Mutations in a minibinder against a Bacillus arabinose-binding domain protein

The target is an alpha-L-arabinofuranosidase B arabinose-binding domain-containing protein from Bacillus, possibly just one domain of it.

Target sequence: MAYLSLYSNNYPNMYIREVTGLGELTTIQTESDQMYASFEWTGAWRYGESGQIRLMINPLIVLRHLPEDNFRIHFSYYGPALDPEAEPKVRADSTFILEPGLIDPNQYSFRSSNYPNRYIRHRDFHLYTEPINQYPDHQYATFRRALPLYQPRYY

Starting minibinder sequence: SRVRDLRERRLRRIRRIASNDSEEARSLEQEAESVVEDAEDGRIDDSTALAKLEVLFDRLAYVALR

Predicted starting complex, target first:
């Protein structure tokens, strides 16, 4: 388990953030932006490990691709208590493998477990999973780790 | 029908956990009913309807709990 924020390798001032239930790449301006760009990675933070990316402020909400929406990245509620019929699909769609960054092996890419040729990437500042078959698309699927931008004020 | 049964089950569960009621949630419920009607009337096939409902119910759960 690791807490983090994730920013783009090719737009290093822009972070993965939840915006109205969607995964977006944005600059961070407000405390609310910080809150919705701060995540828990549920696995070990080590190449080859699988895990989920959950909102730090609400760990019931997971980053997942939605094949029915052209593989757009959504933030969805996750848990068997919420909808046990939907939970296996949300779990499968939100399980990623942490890999060396496709453009920079010292950084990070996230490969889908259930669609193993697809990686989290940005396109027009929206997030999707897509196959990454050609340069320079490798850079769009490469992200960097920062400490979580949201720093709650507790002693 | 399979499509209507899924709508009824998913909607029941969302209503149980909902923390709010909003115009967007009501609009999403109406849109889901339209998808079911389209499938039952044969205007779209069941697999298309189920895919549309998956997106709508994902959004509805998000809206109902935010």

All structures here are computer models, and every effect on binding is predicted from them rather than measured.

The first variant is R9F/A51E/D58E/R66K, and the modelled interface deteriorates sharply. In the starting design, binder R9 in helix 1 forms a salt bridge with target E85, and the terminal R66 hydrogen-bonds to target Y36. In helix 3, A51 rests against target E68, while D58 pairs with target R64 and hydrogen-bonds to S76. The variant cannot be placed reliably, so its contacts are unknown. Losing the charge at 9 and putting an acid beside E68 are plausible costs, but neither is isolated.

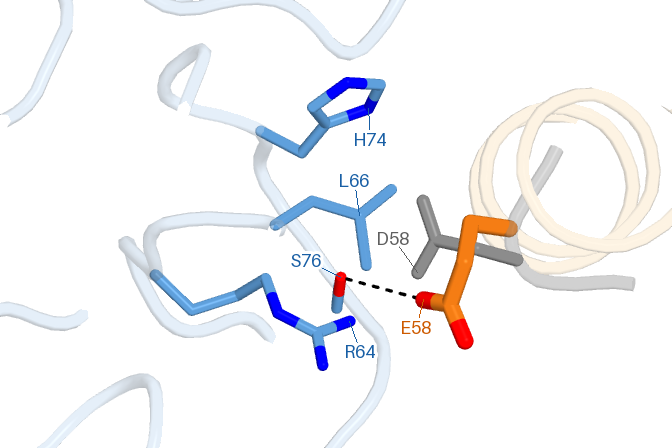
D58E beside target R64, L66, H74 and S76, with the old side chain gray, the new one orange and target residues blue. These views use one predicted model apiece and draw its polar contacts as dashes; the description keeps to bonds found in a majority of the models.

With L65F, the modelled interface improves on the starting design. The leucine, at the end of helix 3, lies against target Y77 and hydrogen-bonds to it through the backbone. Phenylalanine gives up that bond but reaches target N58, L60 and I61 as well as Y77, and binder Y62 gains contact with target F75. The broader ring probably covers this mostly hydrophobic patch better. This variant becomes the running best.

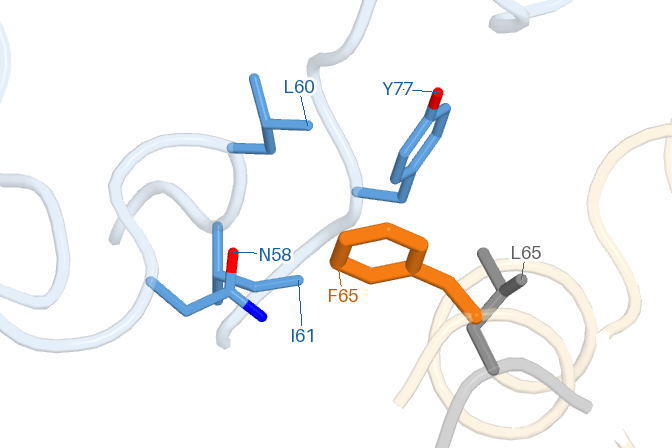
L65F with target N58, L60, I61 and Y77.

I17A leaves the modelled interface essentially unchanged. The isoleucine in helix 1 touches target Y77 and A81, whereas alanine sits against L82. Nearby contacts rearrange, with binder I14 meeting target D83 and F65 meeting L82, which may offset the smaller side chain. The running best keeps I17.

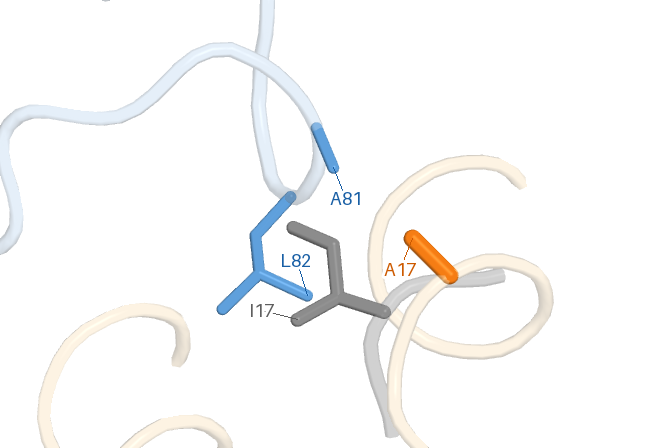
I17A near target A81 and L82, with the old binder laid onto the new pose.

R9Y/R10V/V55K makes the modelled interface deteriorate severely. Binder R9 and R10 form salt bridges with E85 and D83 on an acidic target loop, and V55 in helix 3 nestles against target L66, E68 and D69. The variant has no dependable pose and is dropped. Removing both positive charges could be responsible, as could fitting a long lysine into the valine's space.

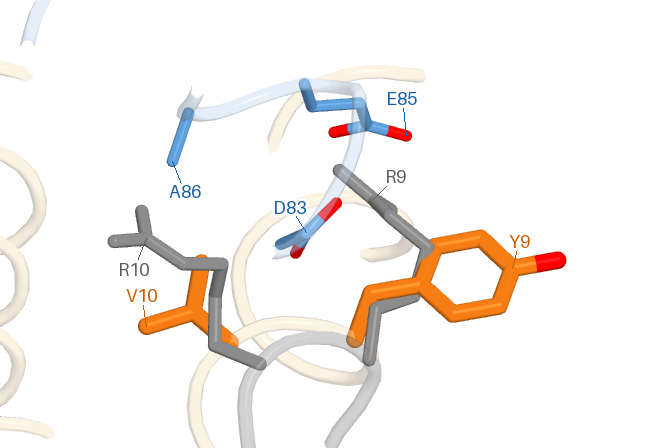
R9Y and R10V near target D83, E85 and A86, with the variant laid onto the earlier design's pose.

Next comes R7Y/E31Q/A51S, and the modelled interface improves. Binder positions 7 in helix 1 and 31 in helix 2 make no lasting contact with the target before or after. At 51, alanine rests on target E68 and serine only grazes it. The contacts do not explain the gain, and no single mutation can take the credit. All three enter the running best.

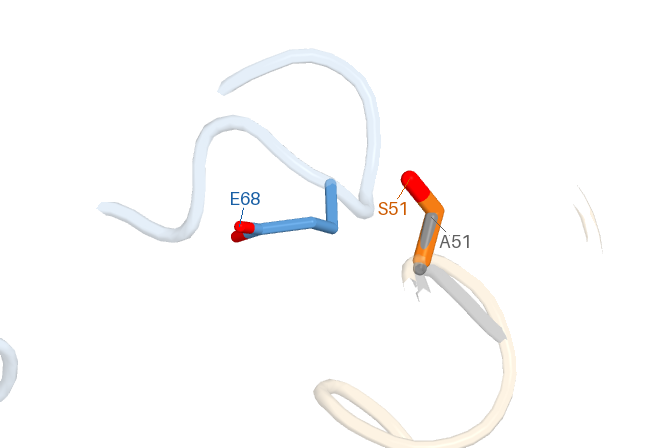
A51S beside target E68.

Under E54A, the modelled interface deteriorates. The glutamate in helix 3 lies against target E68 and K89, while alanine reaches only E68. Binder R13 also loses its salt bridge to target D83. A long acidic side chain probably suits the neighborhood of the positive K89, although the contact seen is packing rather than a salt bridge. E54 stays.

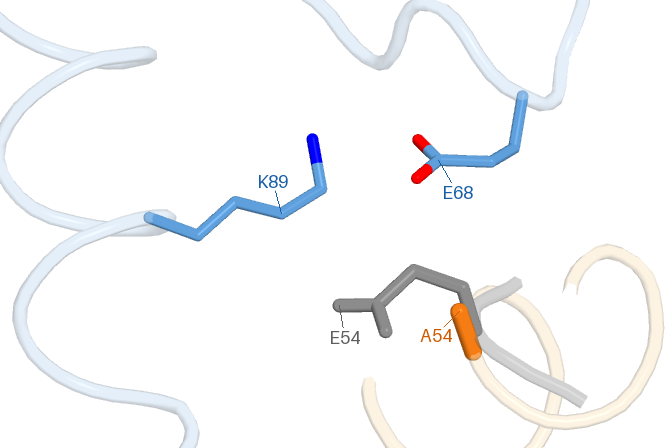
E54A with target E68 and K89.

The modelled interface also deteriorates with I17A/E33R/S51A/F65L. Leucine at 65 regains the backbone hydrogen bond to target Y77 and touches L82, but loses L60 and I61. A17 only brushes target L82, A51 settles back against E68, and position 33 in helix 2 stays clear of the target. A new salt bridge between binder R66 and target E18 does not rescue the variant. Losing the ring at 65 is a likely contributor, and the running best is unchanged.

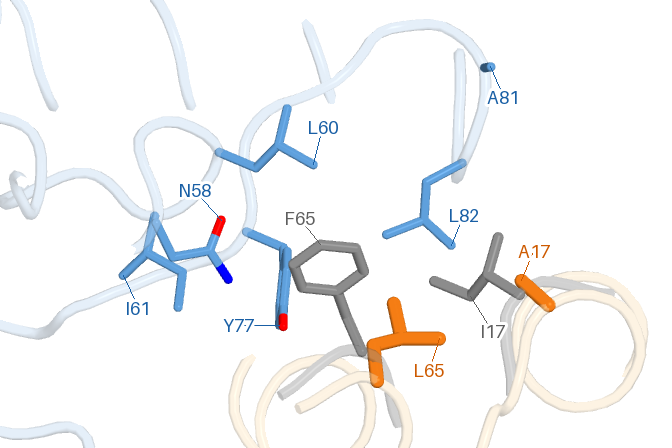
F65L and I17A with target N58, L60, I61, Y77, A81 and L82.

F65L alone makes the modelled interface deteriorate. Again the leucine holds target Y77 through packing and a backbone hydrogen bond, without reaching L60 or I61. This reversal is therefore costly without any accompanying mutation, which suggests that aromatic coverage is worth more here than the hydrogen bond. F65 is retained.

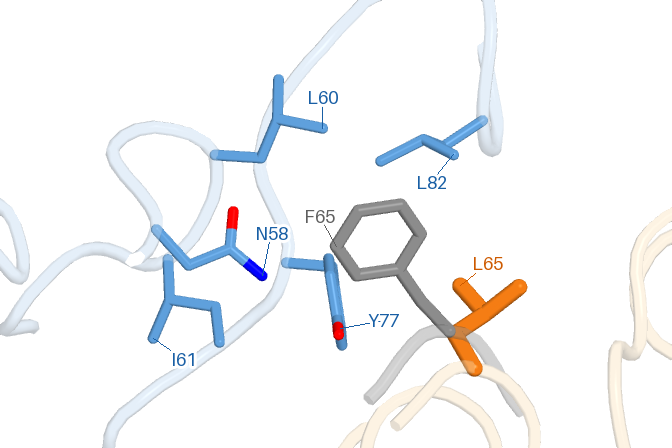
F65L with target N58, L60, I61, Y77 and L82.

For R9K/R10E/R59W/A61V, the modelled interface deteriorates greatly. In the running best, binder R9 and R10 pair with target E85 and D83. In helix 3, R59 skims target T20, G21 and H74, and A61 skims Y77. No reliable pose emerges for the variant, which is set aside. Lysine preserves the charge at 9, but glutamate at 10 could repel D83, and the bulkier residues at 59 and 61 may not fit.

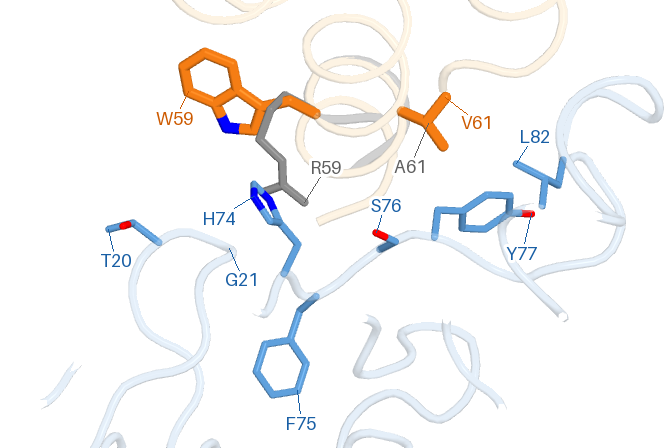
R59W and A61V near target T20, G21, H74, F75, S76, Y77 and L82, with the variant laid onto the earlier design's pose.

L6I/R9Y/F65S/R66A brings a large deterioration of the modelled interface. Binder L6 and R66 have no persistent target contacts in the running best, but R9 pairs with target E85 and F65 covers L60, I61 and Y77. The variant's placement is too uncertain to show new contacts. It removes both a charge pair and a hydrophobic anchor, either of which may matter, and it is discarded.

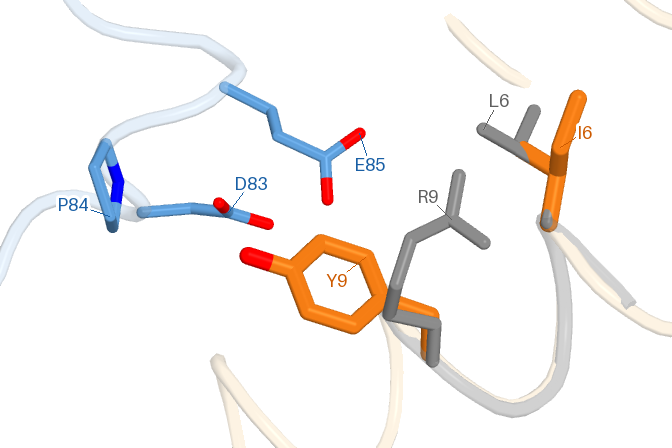
R9Y and L6I near target D83, P84 and E85, with the variant laid onto the earlier design's pose.

With R9E, the modelled interface deteriorates. The arginine's packing and salt bridge with target E85 give way to two negative charges close together. This single mutation supports the inference that the acidic loop prefers a positive partner at binder position 9, so R9 stays.

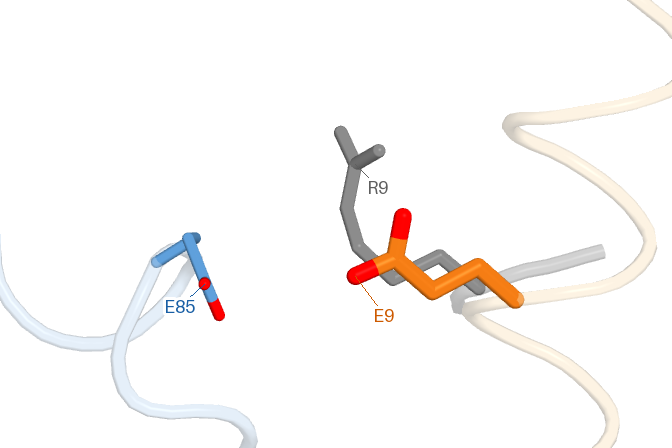
R9E beside target E85.

Q30A leaves the modelled interface about where it was. Neither glutamine nor alanine at this helix 2 position makes a lasting target contact. Binder D58 picks up contact with target L66 to no evident benefit, and the mutation is not carried forward.

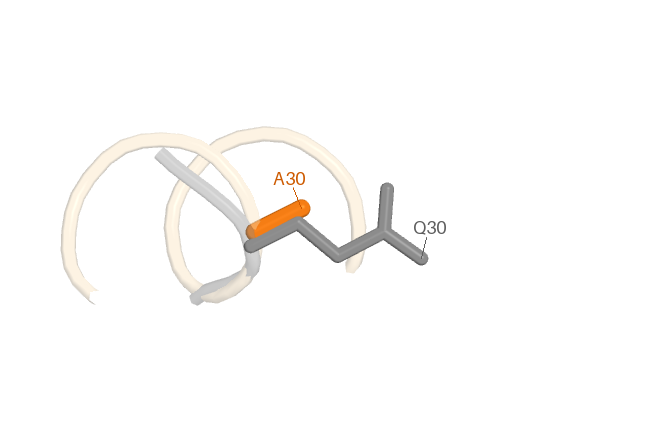
Q30A, with no target residue close enough to be drawn.

The variant I17A/E40D/S47A/F65L makes the modelled interface deteriorate. Binder positions 40 in helix 2 and 47 in helix 3 stay out of contact, and A17 trades target Y77 and A81 for a slight touch on L82. L65 holds Y77 and L82 but not L60 or I61. The result matches that of F65L alone, so that mutation may be enough to explain it. The running best stands.

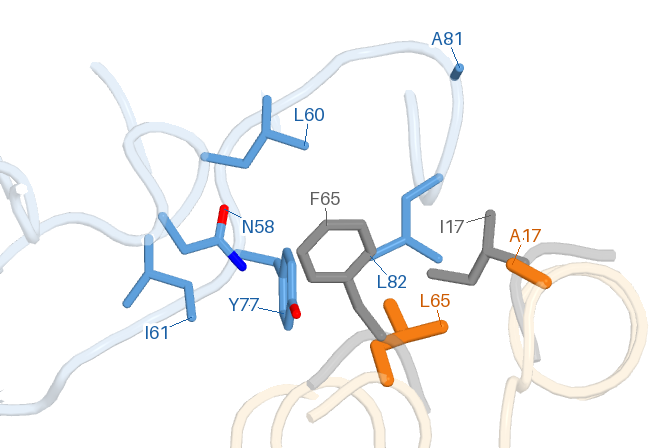
F65L and I17A with target N58, L60, I61, Y77, A81 and L82.

With R16E/I17A/N20L/L50E, the modelled interface improves. Binder positions 16 in helix 1, 20 in the following loop and 50 in helix 3 have no stable target contacts in either design. A17 keeps only a faint touch on target A81, and binder R10 loses its salt bridge to D83. These contacts do not account for the gain. I17A alone was neutral in an earlier background, so the other mutations or the combination may act indirectly. All four join the running best.

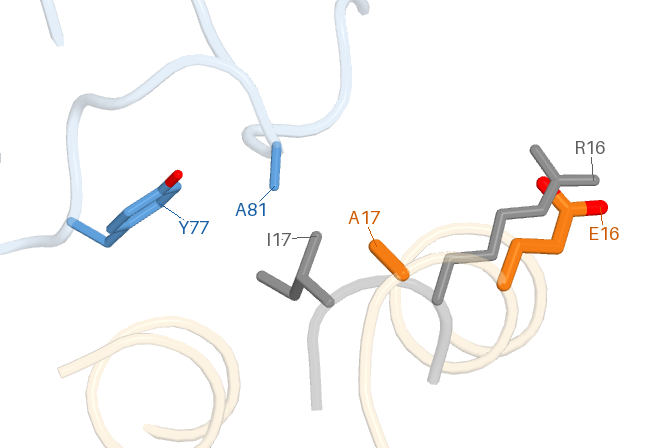
I17A and R16E with target Y77 and A81.

V55A leaves the modelled interface much the same. The valine's packing on target L66, E68 and D69 disappears, and alanine makes no steady contact in its place. In helix 1, binder R13 loses its salt bridges to target D83 and E85, while R9 and R10 both gain one to D83. The valine's packing appears dispensable here, perhaps because the arginines rearrange. The running best keeps V55.

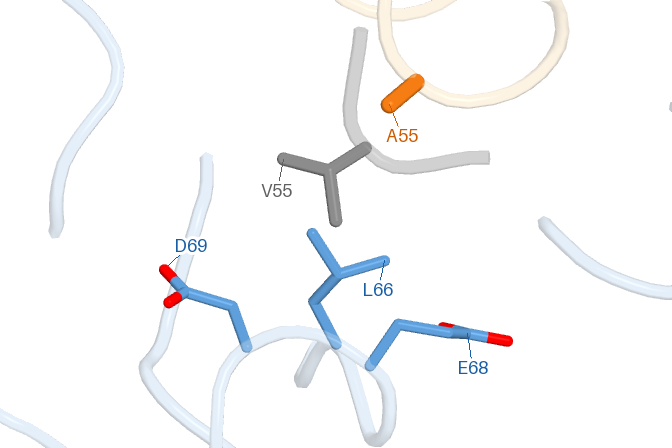
V55A with target L66, E68 and D69.

On F65D, the modelled interface deteriorates sharply. In the current running best, the phenylalanine lies against target Y77 and A81. Aspartate still touches Y77 and adds a hydrogen bond to N58, but loses A81, and binder V55 loses target D69. That bond probably cannot repay the cost of placing a small, charged group on a largely nonpolar surface. F65 remains.

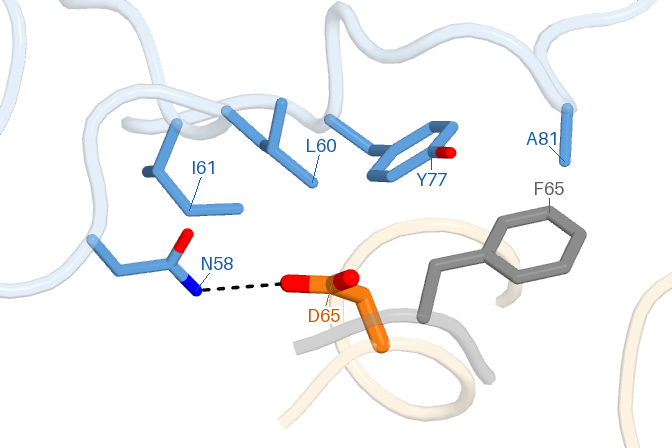
F65D with target N58, L60, I61, Y77 and A81.

V3I/A17M/E54H/F65L causes the modelled interface to deteriorate heavily. Binder position 3 remains out of contact, and M17 reaches target L82. H54 keeps target K89 and hydrogen-bonds to R64, but loses E68 and the glutamate's negative charge. L65 returns to its backbone bond with Y77 and packs on Y77 and L82, while binder R13 loses D83. Single replacements at 54 and 65 were each costly, so the two may add up here, though their shares are unresolved. The variant is not kept.

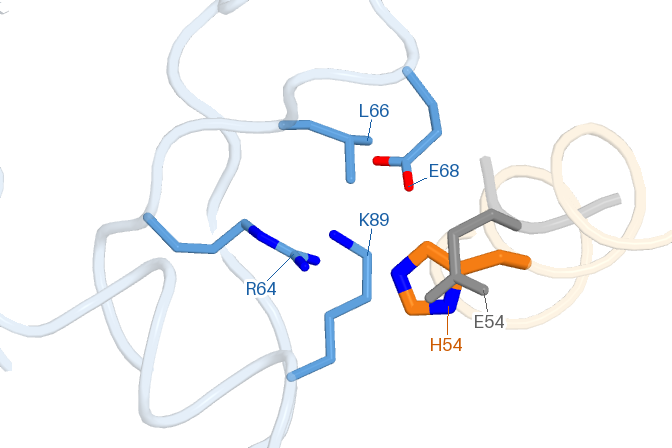
E54H with target R64, L66, E68 and K89.

The best design overall carries R7Y/R16E/I17A/N20L/E31Q/L50E/A51S/L65F. Its modelled interface is greatly improved over the start, and its pose is predicted with confidence.

Final minibinder sequence: SRVRDLYERRLRRIREAASLDSEEARSLEQQAESVVEDAEDGRIDDSTAESKLEVLFDRLAYVAFR

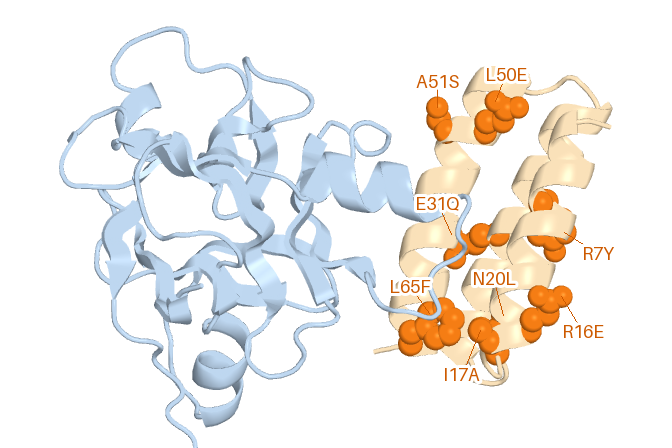
The final complex, with the target pale blue, the binder pale orange and side chains that differ from the start as orange spheres.

For this target, the predictions favor positive side chains on helix 1 facing the acidic loop, with R9 pairing with target E85 and R13 with D83 and E85. On helix 3, they favor phenylalanine at 65 against target Y77 and its nonpolar neighbors, and glutamate at 54 against E68 and K89. Single mutations support the choices at 9, 54 and 65.

The final model also uses binder D58 to pair with target R64 and hydrogen-bond to S76, R59 to hydrogen-bond to the T20 backbone, and Y62 to hydrogen-bond to E18 while covering G21, I61 and F75. These are sensible to preserve, although none was tested alone. Small side chains are tolerated at 17, 51 and 55, and the gains involving positions away from the target remain unexplained. The predictions argue against an acid at 9, against trimming 54 to alanine, and against exchanging the ring at 65 for leucine or aspartate, even when the replacement adds a hydrogen bond.